The target was a GNAT family N-acetyltransferase, a member of a group of enzymes that typically transfer acetyl groups from acetyl-CoA. Its binding site combined a largely hydrophobic helical face with an adjoining loop rich in acidic residues.

Target sequence: MNPVWSCLPFAELGVDALYDCLALRDAVFVVEQDSVYGDVDGLDRVALHLLGRNAAGELVAYARLLPPGSKRTGEVAIGRVVVAPAARGSGLGKALLAEAVACARARWPGVPLWLSAQVDKLGLYTRFGFVAEGEAYDDGGILHRDMRAPA

Starting minibinder, 93 residues: GREEKKRRYEEIAERNKKVSDRAHREAFAVIENEEDLELAKVILKKFEFYVSFFGEKVADLIKEGFNSEFFEKQHNIHKEAVKRLKEKVKKLS

A model of the two together, with the target as the first chain:
Amino acid sequence: MNPVWSCLPFAELGVDALYDCLALRDAVFVVEQDSVYGDVDGLDRVALHLLGRNAAGELVAYARLLPPGSKRTGEVAIGRVVVAPAARGSGLGKALLAEAVACARARWPGVPLWLSAQVDKLGLYTRFGFVAEGEAYDDGGILHRDMRAPA
Amino acid sequence: GREEKKRRYEEIAERNKKVSDRAHREAFAVIENEEDLELAKVILKKFEFYVSFFGEKVADLIKEGFNSEFFEKQHNIHKEAVKRLKEKVKKLS
């Protein structure tokens, strides 16, 4: 599968694309993972939104990239990383992370990257230069660790 | 089996109990401050999905004779959120 990638600020997203992003986040975090905490947190307006669409135009991969000074003082925060269930098993998760890192590096050169990873998924991020730091912590009932990639 | 299904529902409720009230207060604050009509409509669709999602869980729990209290609470909270957001959309229209 070779999705078409776009990395868009909120103002360029449009209502239809925003709906697609929120629907995909719900499908994975709420429906699959039984996470009932709120997904809309007020940060979508300042974010870059990375969208991966298949040949039929369906959103199959998504990540949110937050500028330094929003969630993290001096780091780009990568979050809301999702692959549509029907598109899994094709290497799309690795492609999504490669695109997210590339987009973040292009937009905020010289700024380190940060994410909060579920502890059973740390291996997904290490190939992209992320190193786990600090102790595991509970976030929404799921154990996480901070991971950071240098500038 | 039926006992594993019961355990799964209990685990979901226990895992989410600590954070659910805070998460809802944060979401309501975002909703109350939204002044863009089209964004408010998208958020409304999102909360309408939650009403359906929790309604289905409540129906399943009642059918099985399992404790449904946590999921009923979530269902009712999201029904109230939808009500408020419909009023917000009307005001912005």
């Amino acid at each position: 599968m070779n999705p078409v990638w776009s990395c868009l600020p909120f103002a360029e997203l449009g209502v239809d694309a925003l709906y697609d992003c929120l629907a995909l986040r719900d499908a994975v975090f709420v429906v699959e993972q039984d996470s009932v905490y709120g997904d809309v947190d007020g940060l979508d307006r300042v974010a870059l939104h990375l969208l991966g669409r298949n040949a039929a135009g369906e959103l199959v991969a998504y990540a949110r990239l937050l500028p330094p000074g929003s969630k993290r003082t001096g780091e780009v925060a990568i979050g809301r990383v999702v692959v549509a269930p029907a598109a899994r098993g094709s290497g799309l998760g690795k492609a999504l992370l490669a695109e997210a890192v590339a987009c973040a590096r292009a937009r905020w050169p010289g700024v380190p990257l940060w994410l909060s990873a579920q502890v059973d998924k740390l291996g997904l991020y290490t190939r992209f230069g992320f190193v786990a730091e600090g102790e595991a912590y509970d976030d929404g009932g799921i154990l996480h660790r901070d991971m950071r990639a240098p500038a | 089996g039926r006992e594993e299904k019961k355990r799964r529902y209990e685990e979901i409720a226990e895992r989410n109990k600590k954070v659910s009230d805070r998460a809802h207060r944060e979401a309501f604050a975002v909703i109350e401050n939204e002044e863009d009509l089209e964004l408010a409509k998208v958020i409304l669709k999102k909360f309408e999905f939650y009403v359906s999602f929790f309604g289905e869980k409540v129906a399943d729990l009642i059918k099985e004779g399992f404790n449904s209290e946590f999921f009923e609470k979530q269902h009712n909270i999201h029904k109230e959120a939808v009500k408020r957001l419909k009023e917000k959309v009307k005001k912005l229209s």

On the target, the helical face included F10, V15, L18, Y19, L22, D26, V30 and V31, and the loop ran from D34 to G42, with R45 just beyond it. Binder helix 1 lay along the loop, while helix 2 covered the helical face. All structures and binding effects described here are model predictions, and experiments might show something different. Each mutant was made from the running best and compared with it.

V42→M, in binder helix 2, was predicted to be damaging. The valine had rested against target L18 and Y19, whereas the methionine mutant could not be placed reliably on the target. A longer, more flexible side chain may have been a poor fit for this patch.

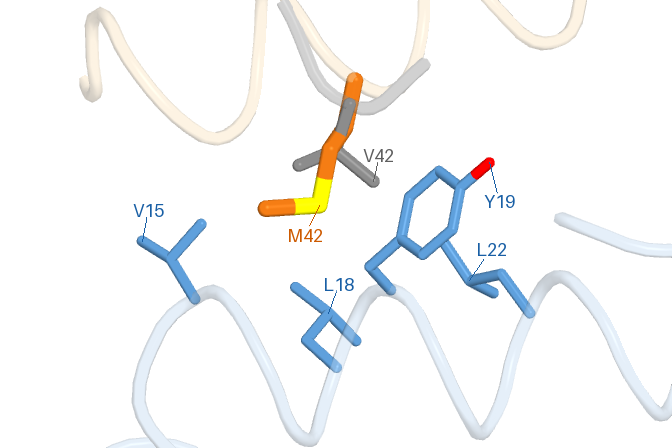
Binder V42→M is shown with the old side chain in gray, the new one in orange, and target V15, L18, Y19 and L22 in blue. Each close-up shows one of several predicted models, with close polar atoms joined by dashes; the discussion ignores those that don't recur across predictions.

With N16→F in helix 1, predicted binding was weaker. The asparagine had hydrogen-bonded to the backbone of target D34 and V36 and packed against V36. No dependable complex was obtained with phenylalanine, plausibly because its ring added bulk and could not replace the amide's hydrogen bonds.

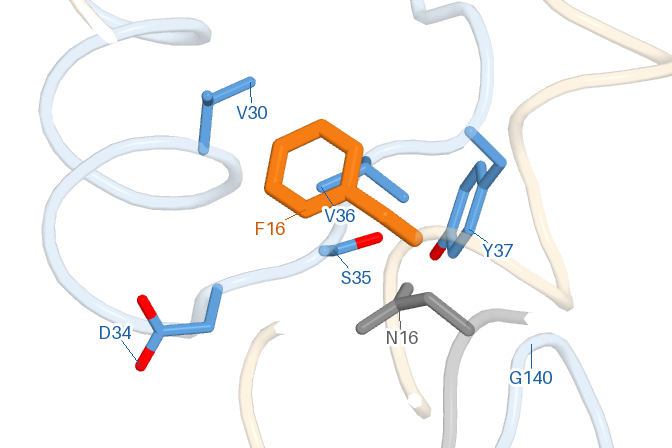
N16→F is overlaid on the earlier pose, near target D34, S35, V36 and Y37.

The helix 2 mutant E38→Y ranked worse. The glutamate had touched target V15, and although an aromatic ring might seem a natural partner for valine, the mutant's binding mode was uncertain. The original contact did not explain the loss.

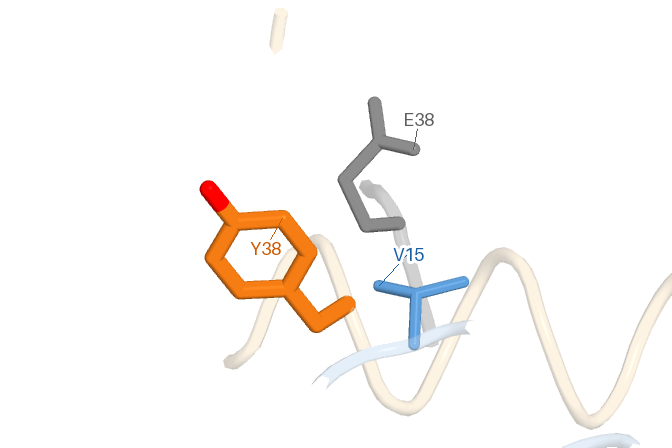
E38→Y is shown beside target V15.

I12→T, in helix 1, was predicted to bind more weakly. The isoleucine had packed against target D34, and the threonine mutant had no well-defined position on the target. A smaller, more polar residue may have covered the loop less well or made the helix less stable.

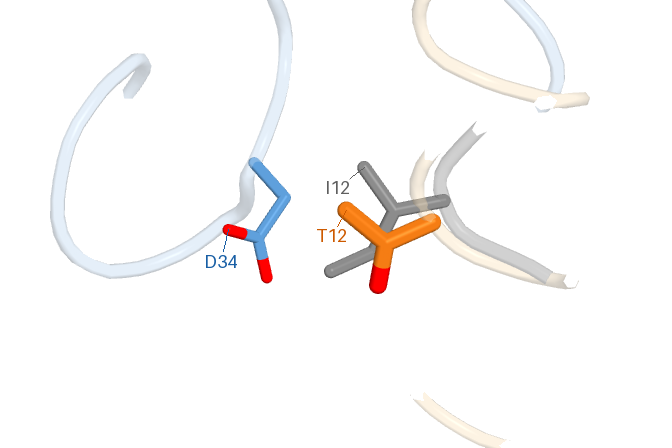
I12→T is overlaid on the earlier pose, beside target D34.

In the loop between binder helices 1 and 2, E34→R was predicted to be damaging. The glutamate had formed a salt bridge with target R45. The arginine mutant gave no reliable arrangement, consistent with an attraction between opposite charges having become a repulsion.

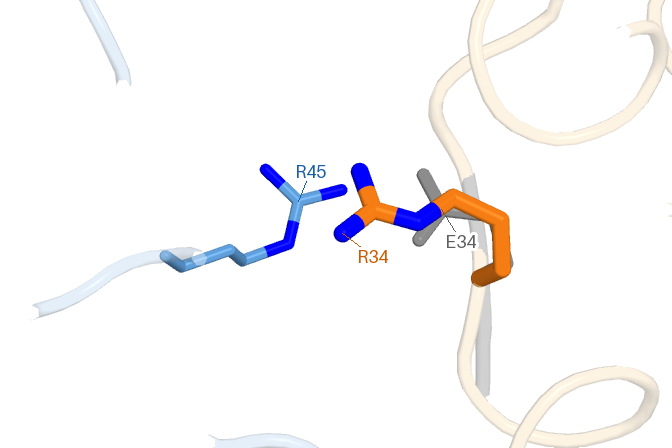
Binder E34→R is overlaid on the earlier pose, next to target R45.

F49→V in helix 2 ranked worse. The phenylalanine had lain across target D26 and V31, and with valine the complex could not be modelled with confidence. The shorter side chain probably lacked the reach to cover that stretch of the target helix.

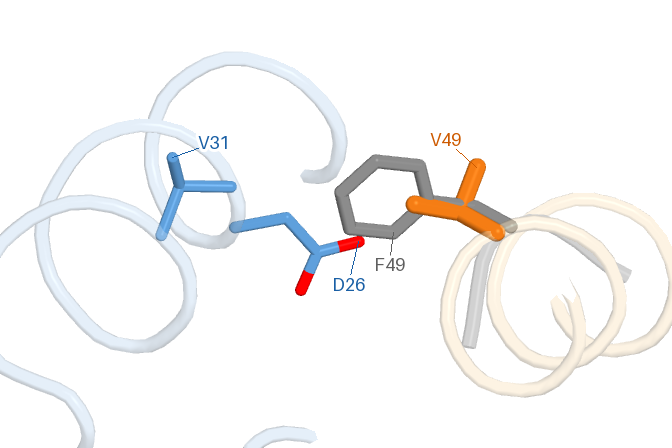
F49→V is overlaid on the earlier pose, with target D26 and V31.

Predicted binding was weaker for V42→F. In place of the valine's packing against target L18 and Y19, no trustworthy interface emerged. Methionine and phenylalanine are both hydrophobic and both larger than valine, so their shared outcome suggested that space at this position was limited.

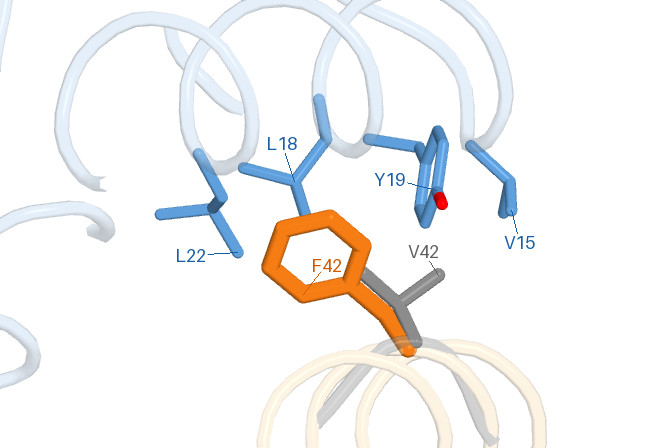
V42→F is overlaid on the earlier pose, among target V15, L18, Y19 and L22.

A23→I, in helix 1, was predicted to be damaging. The alanine had sat against target Y37, and the isoleucine mutant's placement was unresolved. A methyl group may have allowed a close approach to the ring that a branched side chain obstructed. The starting design remained the running best.

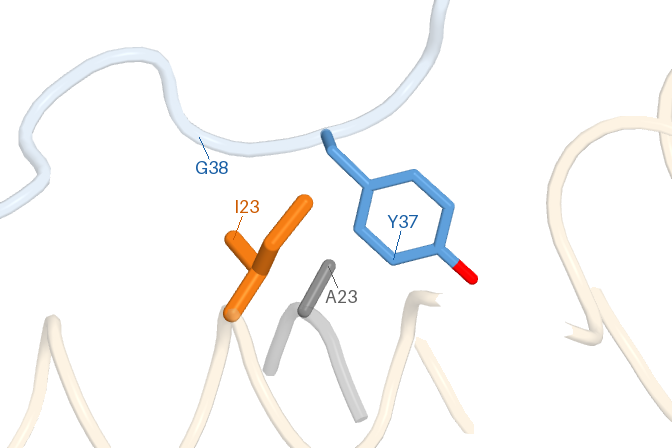
A23→I is shown with target Y37 and G38.

I43→L, in helix 2, was predicted to bind far more tightly and became the running best. The isoleucine had made no consistent contact with the target, whereas the leucine packed against target V40. Because these residues are isomers, shape was the likely cause: branching farther from the backbone may have brought the methyl groups within reach of V40, and it also generally suits a helix better.

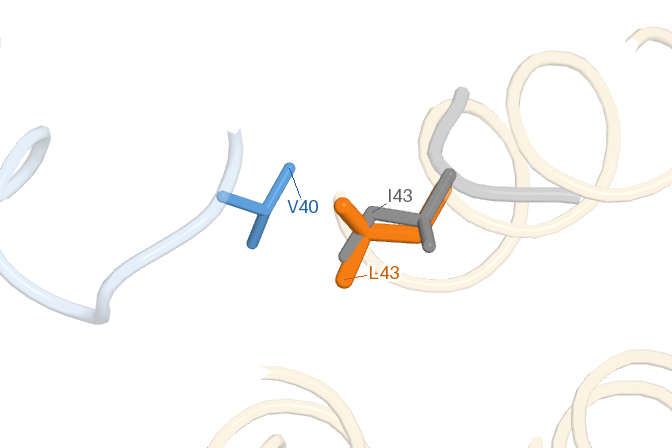
I43→L is shown beside target V40.

L39→V, a turn earlier in helix 2, ranked far worse. In the running best the leucine had contacted target F10, but the valine mutant lacked a credible binding mode. Valine is one carbon smaller and less favorable in a helix, and it may have left this end of the interface poorly anchored.

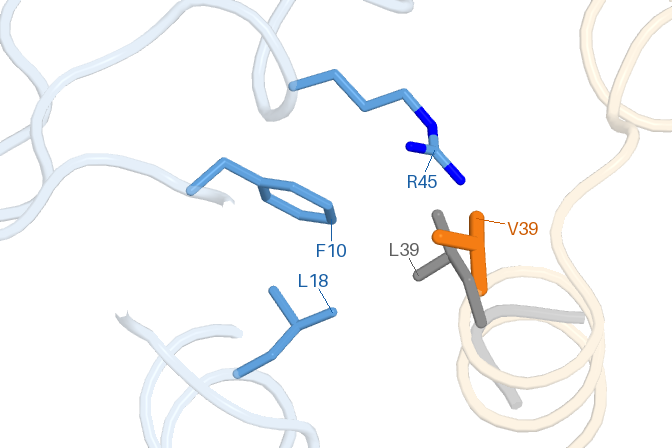
L39→V is overlaid on the earlier pose, near target F10, L18 and R45.

R8→E, early in helix 1, was predicted to be tolerated, with about the same rank, and was not carried forward. The arginine had formed a salt bridge with target D34, while the glutamate made no lasting target contact. That pairing apparently contributed little, as is common for salt bridges exposed to water.

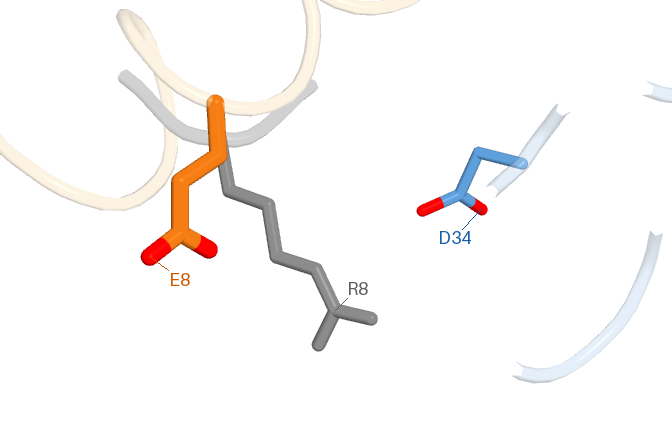
R8→E is shown with target D34.

K46→I, in helix 2, was predicted to be advantageous and joined L43 in the running best. The lysine had packed against target L22 and V40 and formed salt bridges with D26 and D39. The isoleucine kept only L22 of these partners and added target Y19. Elsewhere, binder I12 gained contact with target V36 and binder V42 with target V15, while binder Y50 lost target V30. Hydrophobic packing on the helical face seemed to be worth more here than the charge pairs, perhaps because partly burying a lysine carries a desolvation cost.

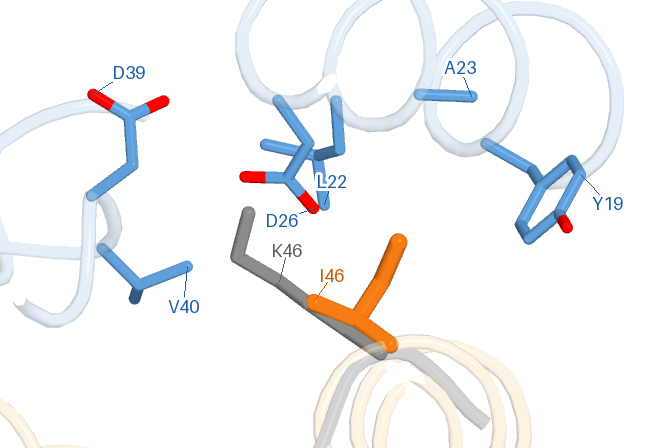
K46→I is shown among target Y19, L22, A23, D26, D39 and V40.

The binder loop mutation E34→D ranked worse. Like the glutamate, the aspartate paired with target R45. Binder D36 also formed a salt bridge with R45, and binder F47 and Q74 met target V40 and V36, respectively. However, binder I12, N16 and V30 lost their respective packing against target V36, S35 and V40. The shorter acid may have held its salt bridge at the price of shifting the interface, which suggested that length mattered as well as charge.

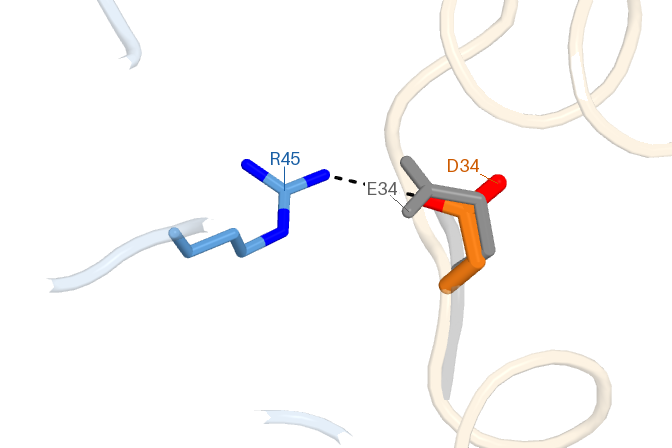
Binder E34→D is shown next to target R45.

With K45→V in helix 2, predicted binding was far weaker. Both side chains packed against target Y19. Binder Y50 regained target V30, but contacts disappeared between binder I12 and target V36, binder N16 and target S35, and binder V42 and target V15. Lysine's long aliphatic stem may have suited the tyrosine ring and the helix better, although the contacts did not fully account for so large an effect.

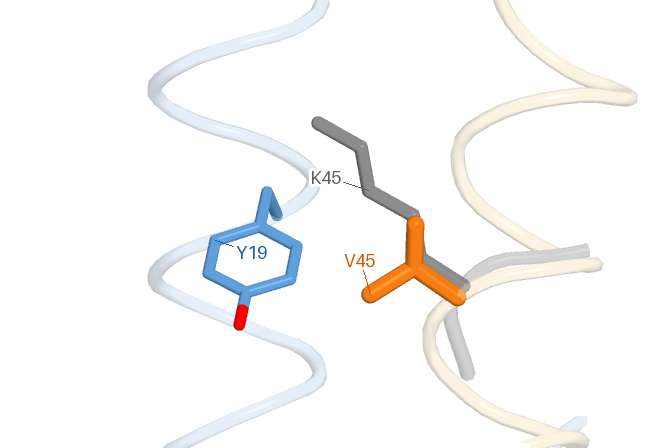
K45→V is shown against target Y19.

The helix 1 mutant R15→Q was predicted to bind more weakly. The arginine had hydrogen-bonded to the backbone of target Q33 and D34 and packed against D34, G140, G141 and I142. Glutamine retained only G141. Binder H24 and Q74 picked up target Y37 and V36, respectively, while binder I12, N16 and L43 lost their respective packing with target V36, S35 and V40. Arginine's reach and hydrogen-bond donors probably let it span neighboring target loops in a way glutamine could not.

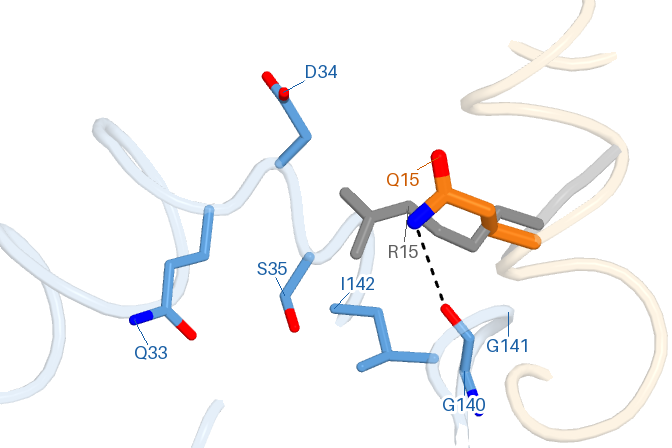
R15→Q is shown with target Q33, D34, S35, G140, G141 and I142.

F54→V, in helix 2, ranked far better and was carried forward with L43 and I46. The phenylalanine had packed against target V36, which the valine only grazed. Along helix 1, binder N16 and S20 gained contact with target Y37, and binder K18 formed a salt bridge with target D138. Binder I12, R15 and N16 gave up packing against target V36, D34 and S35, respectively. The benefit was probably indirect, with removal of the bulky ring letting the target loop settle differently against helix 1.

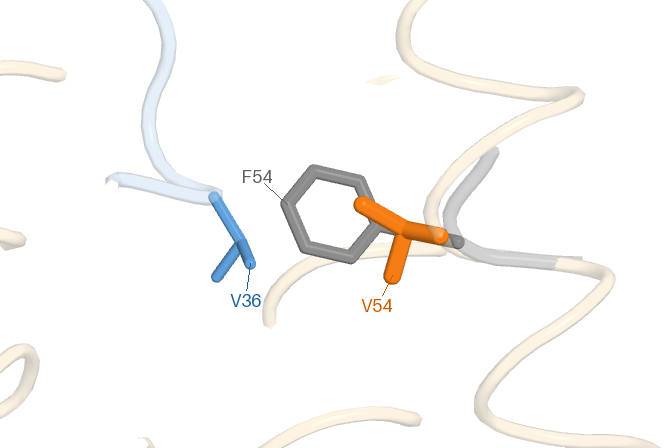
F54→V is shown beside target V36.

E26→K in helix 1 left predicted binding about the same and was not retained. Both glutamate and lysine lay against target D41. A positive charge might have been expected to help beside an aspartate, but no salt bridge appeared, and the position seemed largely indifferent to charge.

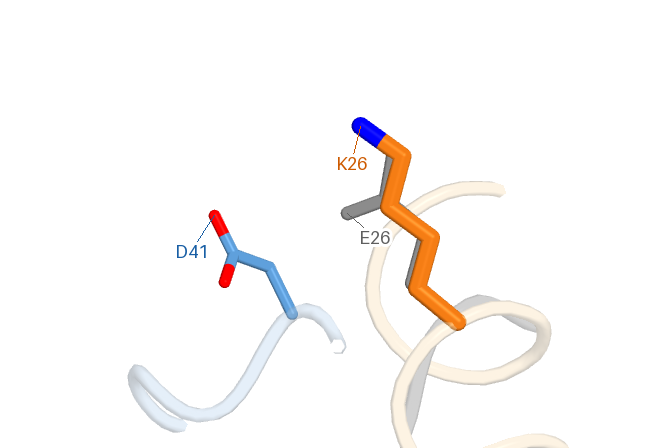
Binder E26→K is shown with target D41.

F47→Y, in helix 2, was predicted to be tolerated, ranking about level with the running best, which stayed unchanged. The phenylalanine had packed against target V40, whereas the tyrosine made only marginal contact with it. The lighter contact may have mattered little because binder V30 and L43 also lay against V40 in the running best.

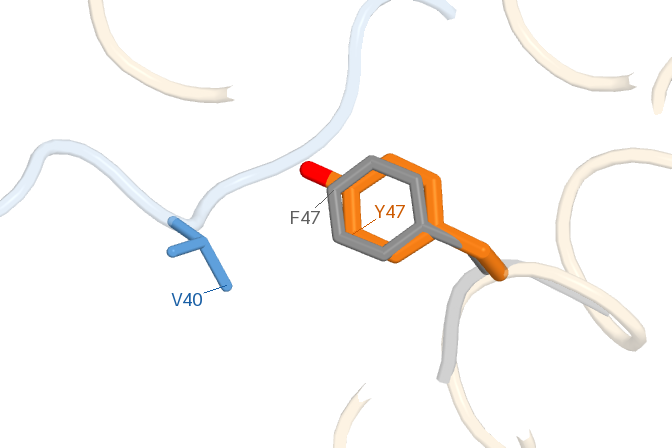
F47→Y is shown beside target V40.

The best design overall carried I43→L, K46→I and F54→V. It ranked far better than the start, and its interface was predicted with confidence.

Final sequence: GREEKKRRYEEIAERNKKVSDRAHREAFAVIENEEDLELAKVLLKIFEFYVSFVGEKVADLIKEGFNSEFFEKQHNIHKEAVKRLKEKVKKLS

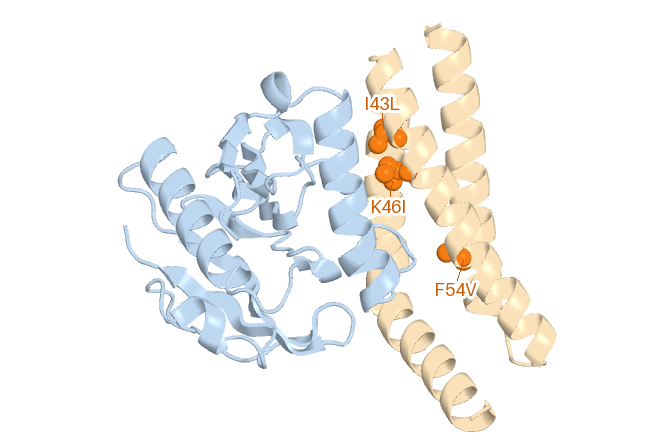
The whole final complex is shown with the target in pale blue, the binder in pale orange, and the side chains that differ from the start as orange spheres.

Against the target's helical face, the predictions favored hydrophobic side chains of closely matched size on binder helix 2. Binder L39 met target F10, a compact V42 fitted against target V15, L18 and Y19, and I46 covered target Y19 and L22, with the long K45 also resting on Y19. The rings of binder F49 and F53 covered the patch around target V30 and V31, and binder Y50 hydrogen-bonded to target D26, although positions 50 and 53 were never varied. Where helix 2 met the target loop, leucine was preferred at 43, facing target V40, and the smaller valine at 54, near target V36.

Along the rest of that loop, the predictions favored backbone hydrogen bonds from binder R15 and N16, a hydrophobic I12, and a small A23 against target Y37. Glutamate at binder position 34 was the preferred partner for target R45. Positive charge was not generally rewarded despite the acidic site, since binder positions 8 and 26 accepted either sign and 46 did better with isoleucine. The changes to avoid, by these predictions, were added bulk at binder positions 16, 23, 38 and 42, shorter side chains at 12, 15, 34, 39, 45 and 49, and a positive charge facing target R45.